Side-chain swaps in a minibinder against a bacterial carboxylesterase

Target, a carboxylesterase from Pseudomonadota: MSELLPSVLVETNNEPDAAVIWLHGLGSDGHDFESLVPALSLSPELSVRFVFPHAPQRPVTVNGGMVMRAWYDIYEMTLDRKVDMANIDESCEQVEALIQDQIEKGIAPNRIVLAGFSQGGVIAYQSALRTPHALAGVMALSTYLVGGDKVPEASDCKNGLTPILIHHGSQDPVVVPVLATQARDLLQSKGFAVSYQSYDMPHAVCPEQVKDISDWLNARLA

Starting minibinder, 63 residues: MYIYNLPDTIAYIRSKLSPDLKKEFTKILEKFFKENKGKPMTSKEAMEKFMKAVKPLLEKQKQ

Modelled complex:
Amino acid sequence: MSELLPSVLVETNNEPDAAVIWLHGLGSDGHDFESLVPALSLSPELSVRFVFPHAPQRPVTVNGGMVMRAWYDIYEMTLDRKVDMANIDESCEQVEALIQDQIEKGIAPNRIVLAGFSQGGVIAYQSALRTPHALAGVMALSTYLVGGDKVPEASDCKNGLTPILIHHGSQDPVVVPVLATQARDLLQSKGFAVSYQSYDMPHAVCPEQVKDISDWLNARLA
Amino acid sequence: MYIYNLPDTIAYIRSKLSPDLKKEFTKILEKFFKENKGKPMTSKEAMEKFMKAVKPLLEKQKQ
Repeated sequence: MSELLPSVLVETNNEPDAAVIWLHGLGSDGHDFESLVPALSLSPELSVRFVFPHAPQRPVTVNGGMVMRAWYDIYEMTLDRKVDMANIDESCEQVEALIQDQIEKGIAPNRIVLAGFSQGGVIAYQSALRTPHALAGVMALSTYLVGGDKVPEASDCKNGLTPILIHHGSQDPVVVPVLATQARDLLQSKGFAVSYQSYDMPHAVCPEQVKDISDWLNARLA
Repeated sequence: MYIYNLPDTIAYIRSKLSPDLKKEFTKILEKFFKENKGKPMTSKEAMEKFMKAVKPLLEKQKQ
């Protein structure tokens, strides 16, 4: 049995019947978005378990081999990102174990949301494209999509009808905005259900965005 | 809150330096990465440590 990634858990009510698995960005940890939960305006009828796993510690090439929490190694920060696909595969297996754990704890797959910021968003995409479970939704925040033409057609994917929310900062110097619109365009061309919103911010999360995330989660988990 | 990355910050700083300070910056970078390779830290800690290492050079640029 695969060991689960250590995670920060936040429950909004007793006996949760929904879950959000939220993947942090490079060099952060599971505490990074913990304080977002009390800032959300979730419907009082919802009982949601937020799962914030800590990525494994690994050397990161673009950061001079410093060891930090990273879902995958990055070799080049060019527009066509050069990333370690074996690390991505490993991280997707770890996220699948987290999804399965929530199901075993009584959460229906269609009441599970995958969310990720930056590097965590890459894993949220890839996990959603691979999992045998039809999820409630996918949130891809300030991130990009790997795989190019290897991204499956929506009709061949368990999450082909699953709403995919893409949020991005128009001033993002870390993940330039074109990487988000390219992800949107590719997913739309493959038939996926995609929505896109840009905010006047850099590589960040802003207050207007938090309200929109609240509205989206309320709709997905109603 | 802004989330910066080290490679883009390095490129930006280098682009603003005079040629003599670019040479000094390269030496600072080589020492910084040699000293920190394999050390565990967060992205925030890495950026803070890097900025401390380059601060004296940036103050020379203002002069």

The site on the target consists largely of loops. It includes Leu26 and Gly27, helical Asp32 and Phe33, a loop and strand running from Val62 to Met68, and Met77, Phe117, Ser118, Pro173, Val174 and Pro202 through Val205. All structures and binding effects described here come from computation and have not been measured at the bench.

Swaps always name binder residues, and each is made on the current lead. At first that is the starting design, which the model cannot place reliably on the target.

1. Phe32Leu, in helix 2, leaves predicted binding about the same. An aliphatic side chain replaces the ring, but the binder's placement stays uncertain, so there are no contacts to compare. The swap is dropped.

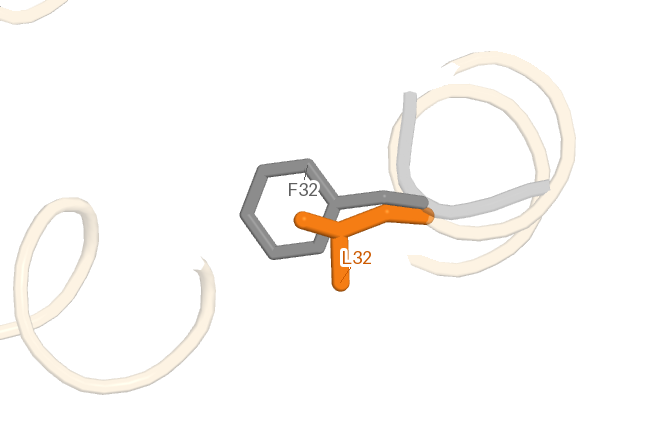
Phe32Leu, with the old binder overlaid on the new pose, the old side chain gray and the new one orange; target residues, blue in close-ups, are too distant to appear. Dashes in these pictures mark polar contacts in a single prediction; the text goes by what most predictions agree on, which may be fewer bonds.

2. Asn36Tyr, also in helix 2, is neither favored nor disfavored by the calculation. Trading a small amide for an aromatic ring yields no dependable pose, and Asn36 stays.

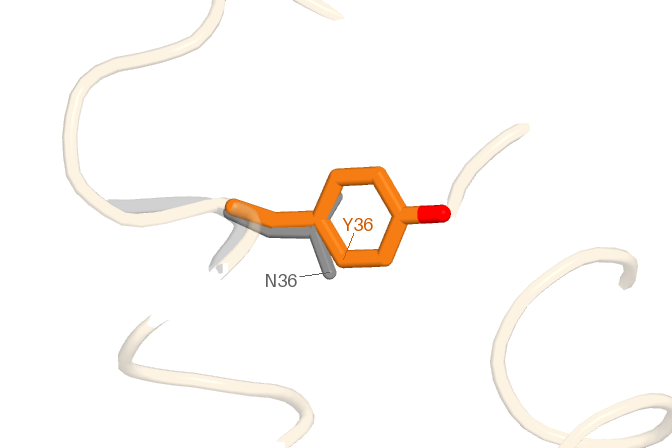
Asn36Tyr in overlay, with no target residue close enough to draw.

3. Ala46Trp, in helix 3, makes no appreciable difference to predicted binding. The much larger hydrophobic side chain does not settle the binder on the target and is not kept.

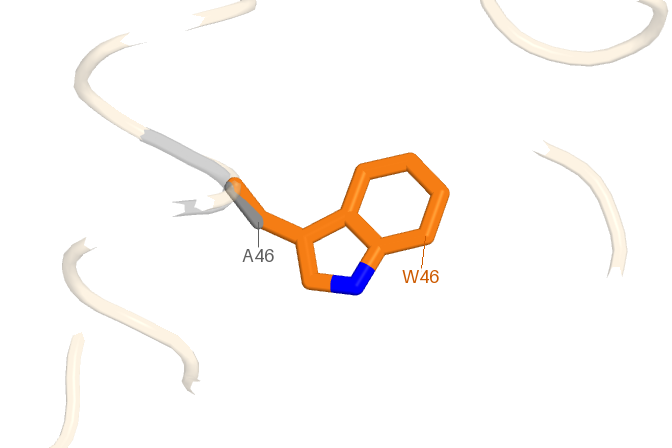
Ala46Trp in overlay, with no target residue in range.

4. Lys37Trp, in the loop after helix 2, and Ser43Tyr, in helix 3, are together disfavored by the calculation. Both add aromatic bulk, and one removes a positive charge. With no reliable contacts before or after, the loss is unexplained and cannot be assigned to either. Both are dropped.

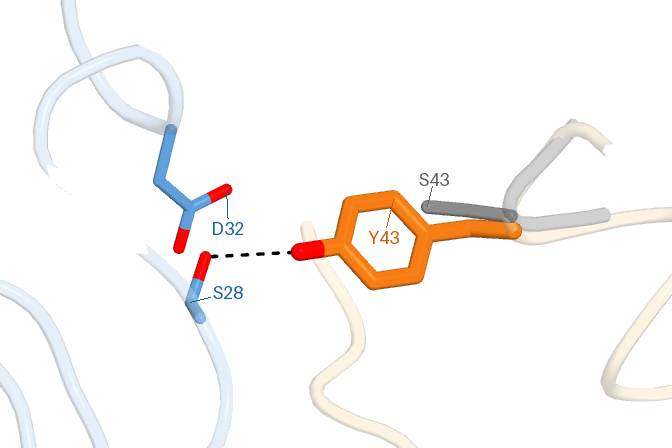
Ser43Tyr in overlay, near target Ser28 and Asp32.

5. Met41Ile, in the same loop, is about as likely to bind as the current lead, by the model. A branched hydrophobe replaces a flexible one, the pose remains unresolved, and Met41 stays.

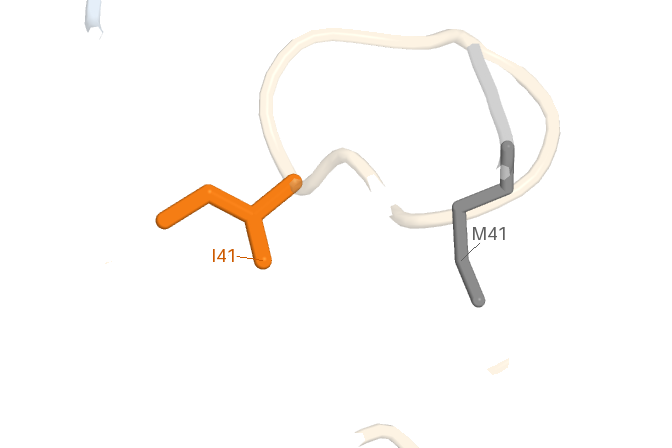
Met41Ile in overlay, with no target residue nearby.

6. Tyr2Thr, in the N-terminal loop, and Asn36Glu, in helix 2, together leave predicted binding essentially unchanged. Contacts can now be read: Thr2 grazes target His203, and Glu36 rests against target Met66. A defined placement is not by itself a gain, and neither swap is kept.

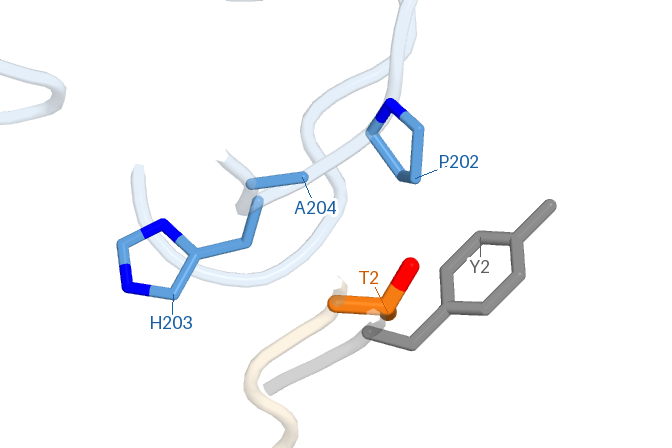
Tyr2Thr beside target Pro202, His203 and Ala204.

7. Asn5Met, in the N-terminal loop, and Pro7Ser, in helix 1, come out level with the current lead in the calculation. Met5 lies among target Leu26, Met77 and Val174, a hydrophobic group that suits its chemistry, while Ser7 only brushes target Val62, Asn63 and Met77. One swap could be offsetting the other, but the pair cannot show that. Both are dropped.

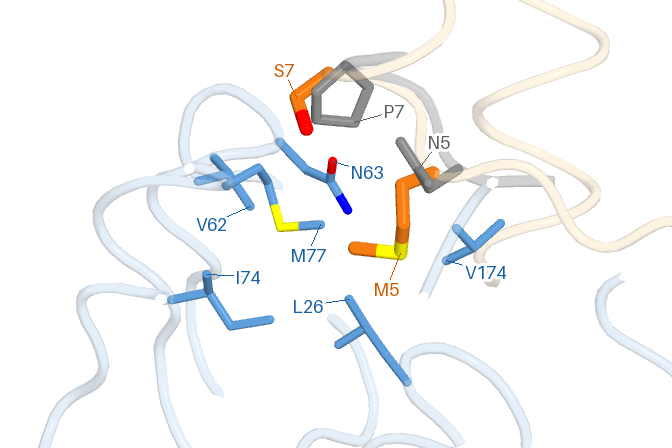
Asn5Met and Pro7Ser among target Leu26, Val62, Asn63, Ile74, Met77 and Val174.

8. Phe33Asn, in helix 2, is predicted neither to improve nor to impair binding. The small polar replacement finds no lasting partner on the target, and the binder retains Phe33.

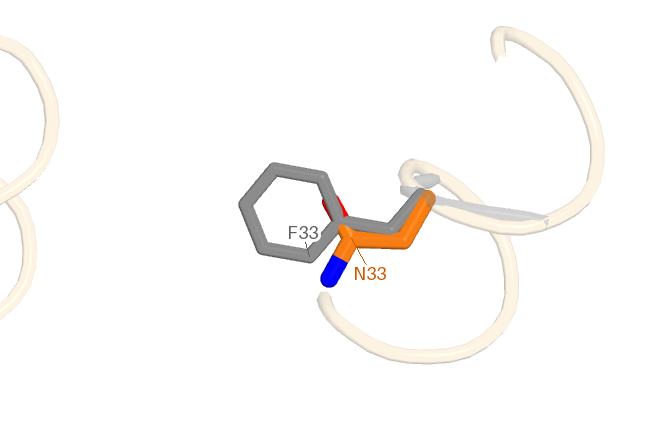
Phe33Asn in overlay, with no target residue close enough to show.

9. Asn5Ala with Leu6His, where the N-terminal loop enters helix 1, is predicted to impair binding. One side chain shrinks and the other becomes more polar. Neither version has a trustworthy pose, so the cause stays open, and both swaps are discarded.

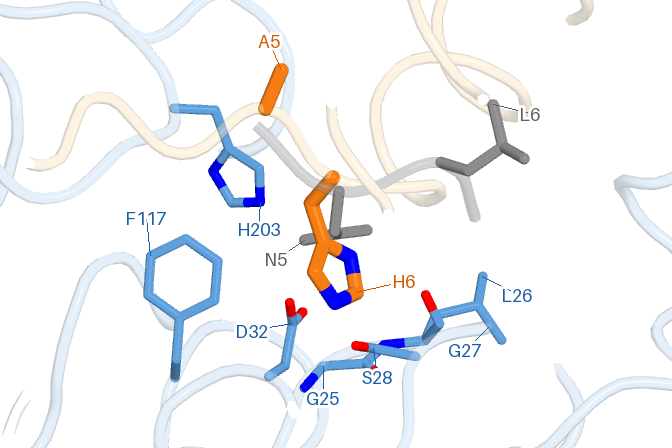
Asn5Ala and Leu6His in overlay, near target Gly25 through Ser28, Asp32, Phe117 and His203.

10. Thr42Leu, in the loop before helix 3, leaves the design no more or less likely to bind, by the model. Extra hydrophobic surface here does not resolve the placement, and Thr42 stays.

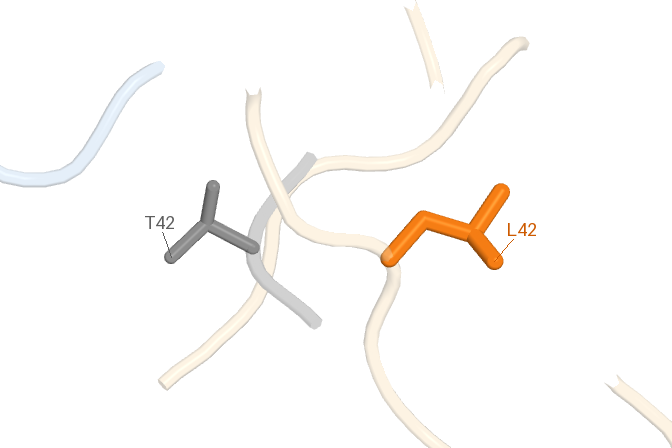
Thr42Leu in overlay, with no target residue in range.

11. Thr42His is neutral in the calculation. A polar ring does no more than leucine to establish a pose, so the current lead is unchanged.

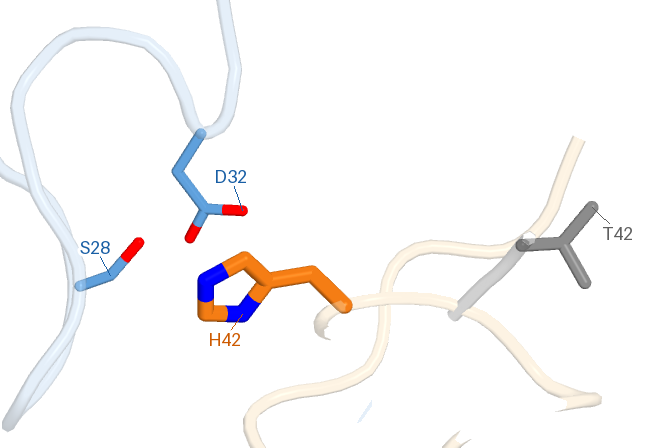
Thr42His in overlay, near target Ser28 and Asp32.

12. Ile3Val, in the N-terminal loop, has little effect on predicted binding. Trimming one carbon leaves the placement uncertain, and the starting design remains the current lead.

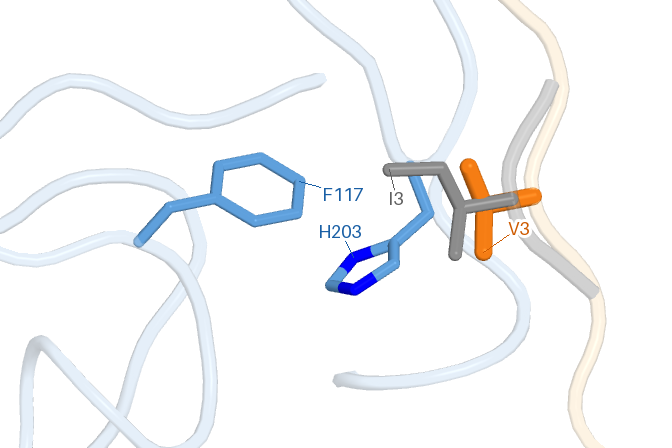
Ile3Val beside target Phe117 and His203.

13. Asn5Tyr is predicted to improve binding. Where Asn5 had no definable contacts, Tyr5 nestles against target Leu26, Val174 and His203 and hydrogen-bonds to target Ser118. A large ring with a polar tip plausibly suits this mix of hydrophobic and polar neighbors. Methionine reached part of the same patch in design 7 without a gain, although a second swap clouds that comparison. This design becomes the current lead.

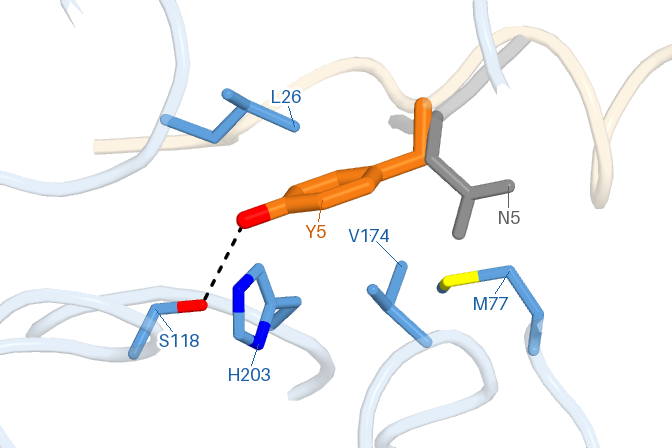
Asn5Tyr among target Leu26, Met77, Ser118, Val174 and His203.

14. Ser43Asn, in helix 3, is strongly favored by the calculation. Both residues sit against target Gly27 and share a backbone-to-backbone hydrogen bond with it, but serine's bond to the backbone of target Leu26 disappears. Elsewhere, binder Leu6 gains contact with target Asn63, and binder Met1 loses contact with target Phe33. The local contacts do not explain so large a gain, though the distant changes hint that the binder sits a little differently. Asn43 is carried forward.

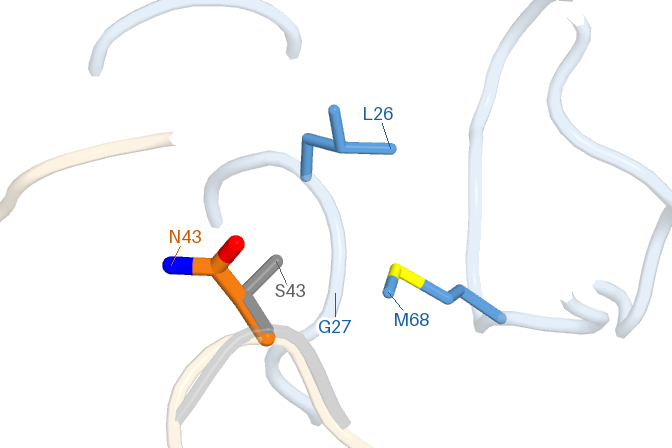
Ser43Asn with target Leu26, Gly27 and Met68.

15. Asp8Asn, in helix 1, makes the design more likely to bind, by the model. Old and new side chains both lean on target Val174. Since their shapes are so similar, the likely reason is that a neutral amide costs less than a carboxylate to shield from water beside a hydrophobic residue. Asn8 joins Tyr5 and Asn43 in the current lead.

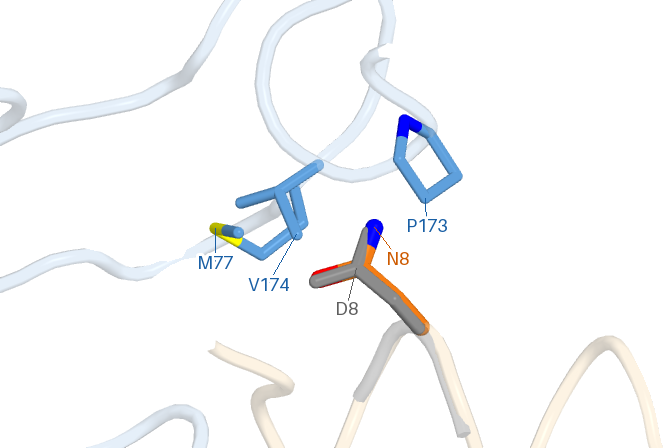
Asp8Asn with target Met77, Pro173 and Val174.

16. Phe33Tyr, in helix 2, is disfavored by the calculation. Either ring lies against target Asn63, Gly64 and Met66, and the added hydroxyl gains no hydrogen bond to the target. It may be crowded or buried without a partner. The neutral result for asparagine in design 8 came on a lead with no settled interface to lose. The binder keeps Phe33.

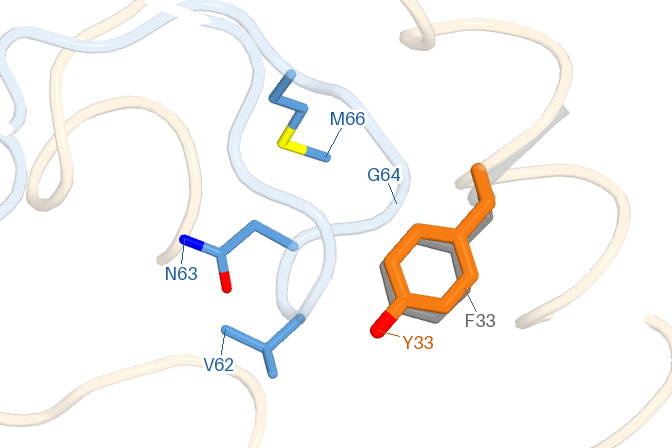
Phe33Tyr against target Val62, Asn63, Gly64 and Met66.

17. Leu6Val, in helix 1, makes binding less likely, by the model. Leucine presses against target Asn63 and Met66, whereas valine only skims Asn63 and loses Met66. The shorter side chain apparently cannot span the gap, so Leu6 stays.

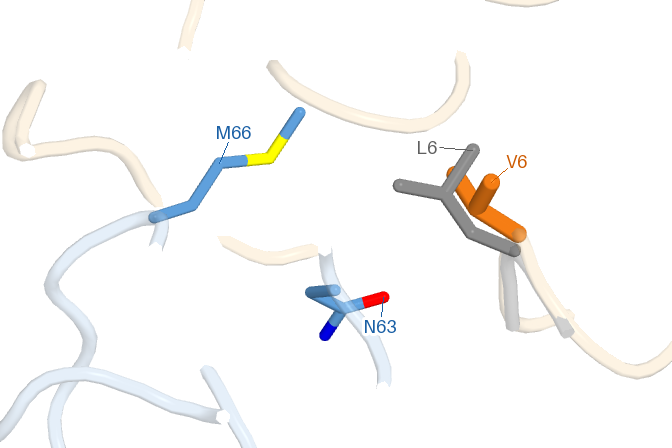
Leu6Val facing target Asn63 and Met66.

18. Ile3Tyr, in the N-terminal loop, and Pro40Thr, in the loop before helix 3, are together predicted to improve binding. Tyr3 preserves isoleucine's contacts with target Phe117 and His203, including the backbone-to-backbone hydrogen bond with His203, and adds packing and a hydrogen bond with target Asp32. Thr40 sits against target Val67, which proline scarcely reached. Binder Met1 also gains a backbone-to-backbone hydrogen bond with target Val205. Either swap or both could account for the gain, and both are kept.

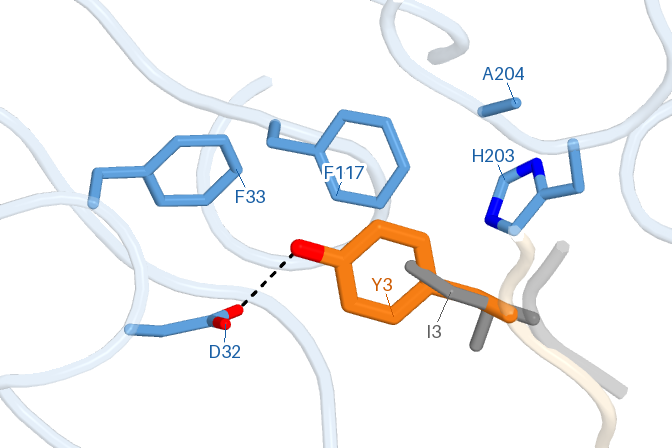
Ile3Tyr among target Asp32, Phe33, Phe117, His203 and Ala204.

The best design overall is design 18: MYYYYLPNTIAYIRSKLSPDLKKEFTKILEKFFKENKGKTMTNKEAMEKFMKAVKPLLEKQKQ

It carries Ile3Tyr, Asn5Tyr, Asp8Asn, Pro40Thr and Ser43Asn. By the model, it is far more likely to bind than the starting design, and its interface is predicted with confidence.

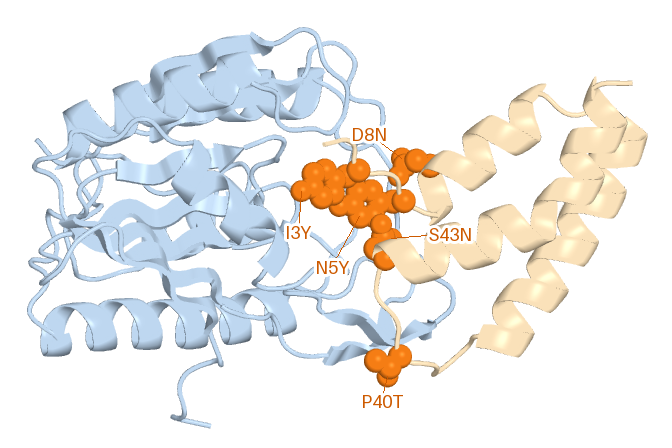
The whole final complex, with the target pale blue, the binder pale orange and the side chains that differ from the start as orange spheres.

Against this target, the predictions favor an N-terminal loop that places aromatic side chains around target His203. Tyrosine at binder position 5 has direct support from a single swap and covers target Leu26, Val174 and His203. Its hydrogen bond to target Ser118 is absent from the final model, so packing looks like its more durable role. Binder Tyr3 spans target Phe117 and Asp32, though its benefit is only seen together with Thr40, and binder Tyr2 rests on target Pro202 and Ala204. In helix 1, Pro7 meets target Val62 and Met77, and position 8 is better as a neutral amide than as an acid. In the final model, Asn8 also hydrogen-bonds to the backbone of target Pro173.

The predictions also favor close, largely hydrophobic packing around target Met66, which is contacted by binder Leu6, Phe32, Phe33, Asn36 and Met41. Backbone hydrogen bonds hold the adjoining binder loop along the target strand, linking binder Gly38 to target Gly65 and binder Lys39 and Met41 to target Val67. At binder position 43, against target Gly27, asparagine is much preferred to serine, for reasons the contacts leave unclear.

The calculations argue against shortening binder Leu6 to valine, adding a hydroxyl to binder Phe33, or leaving a negative charge beside target Val174. They also give no reward for the bulky side chains tried at binder positions 36, 37, 42, 43 and 46 while the binder still lacks a settled pose.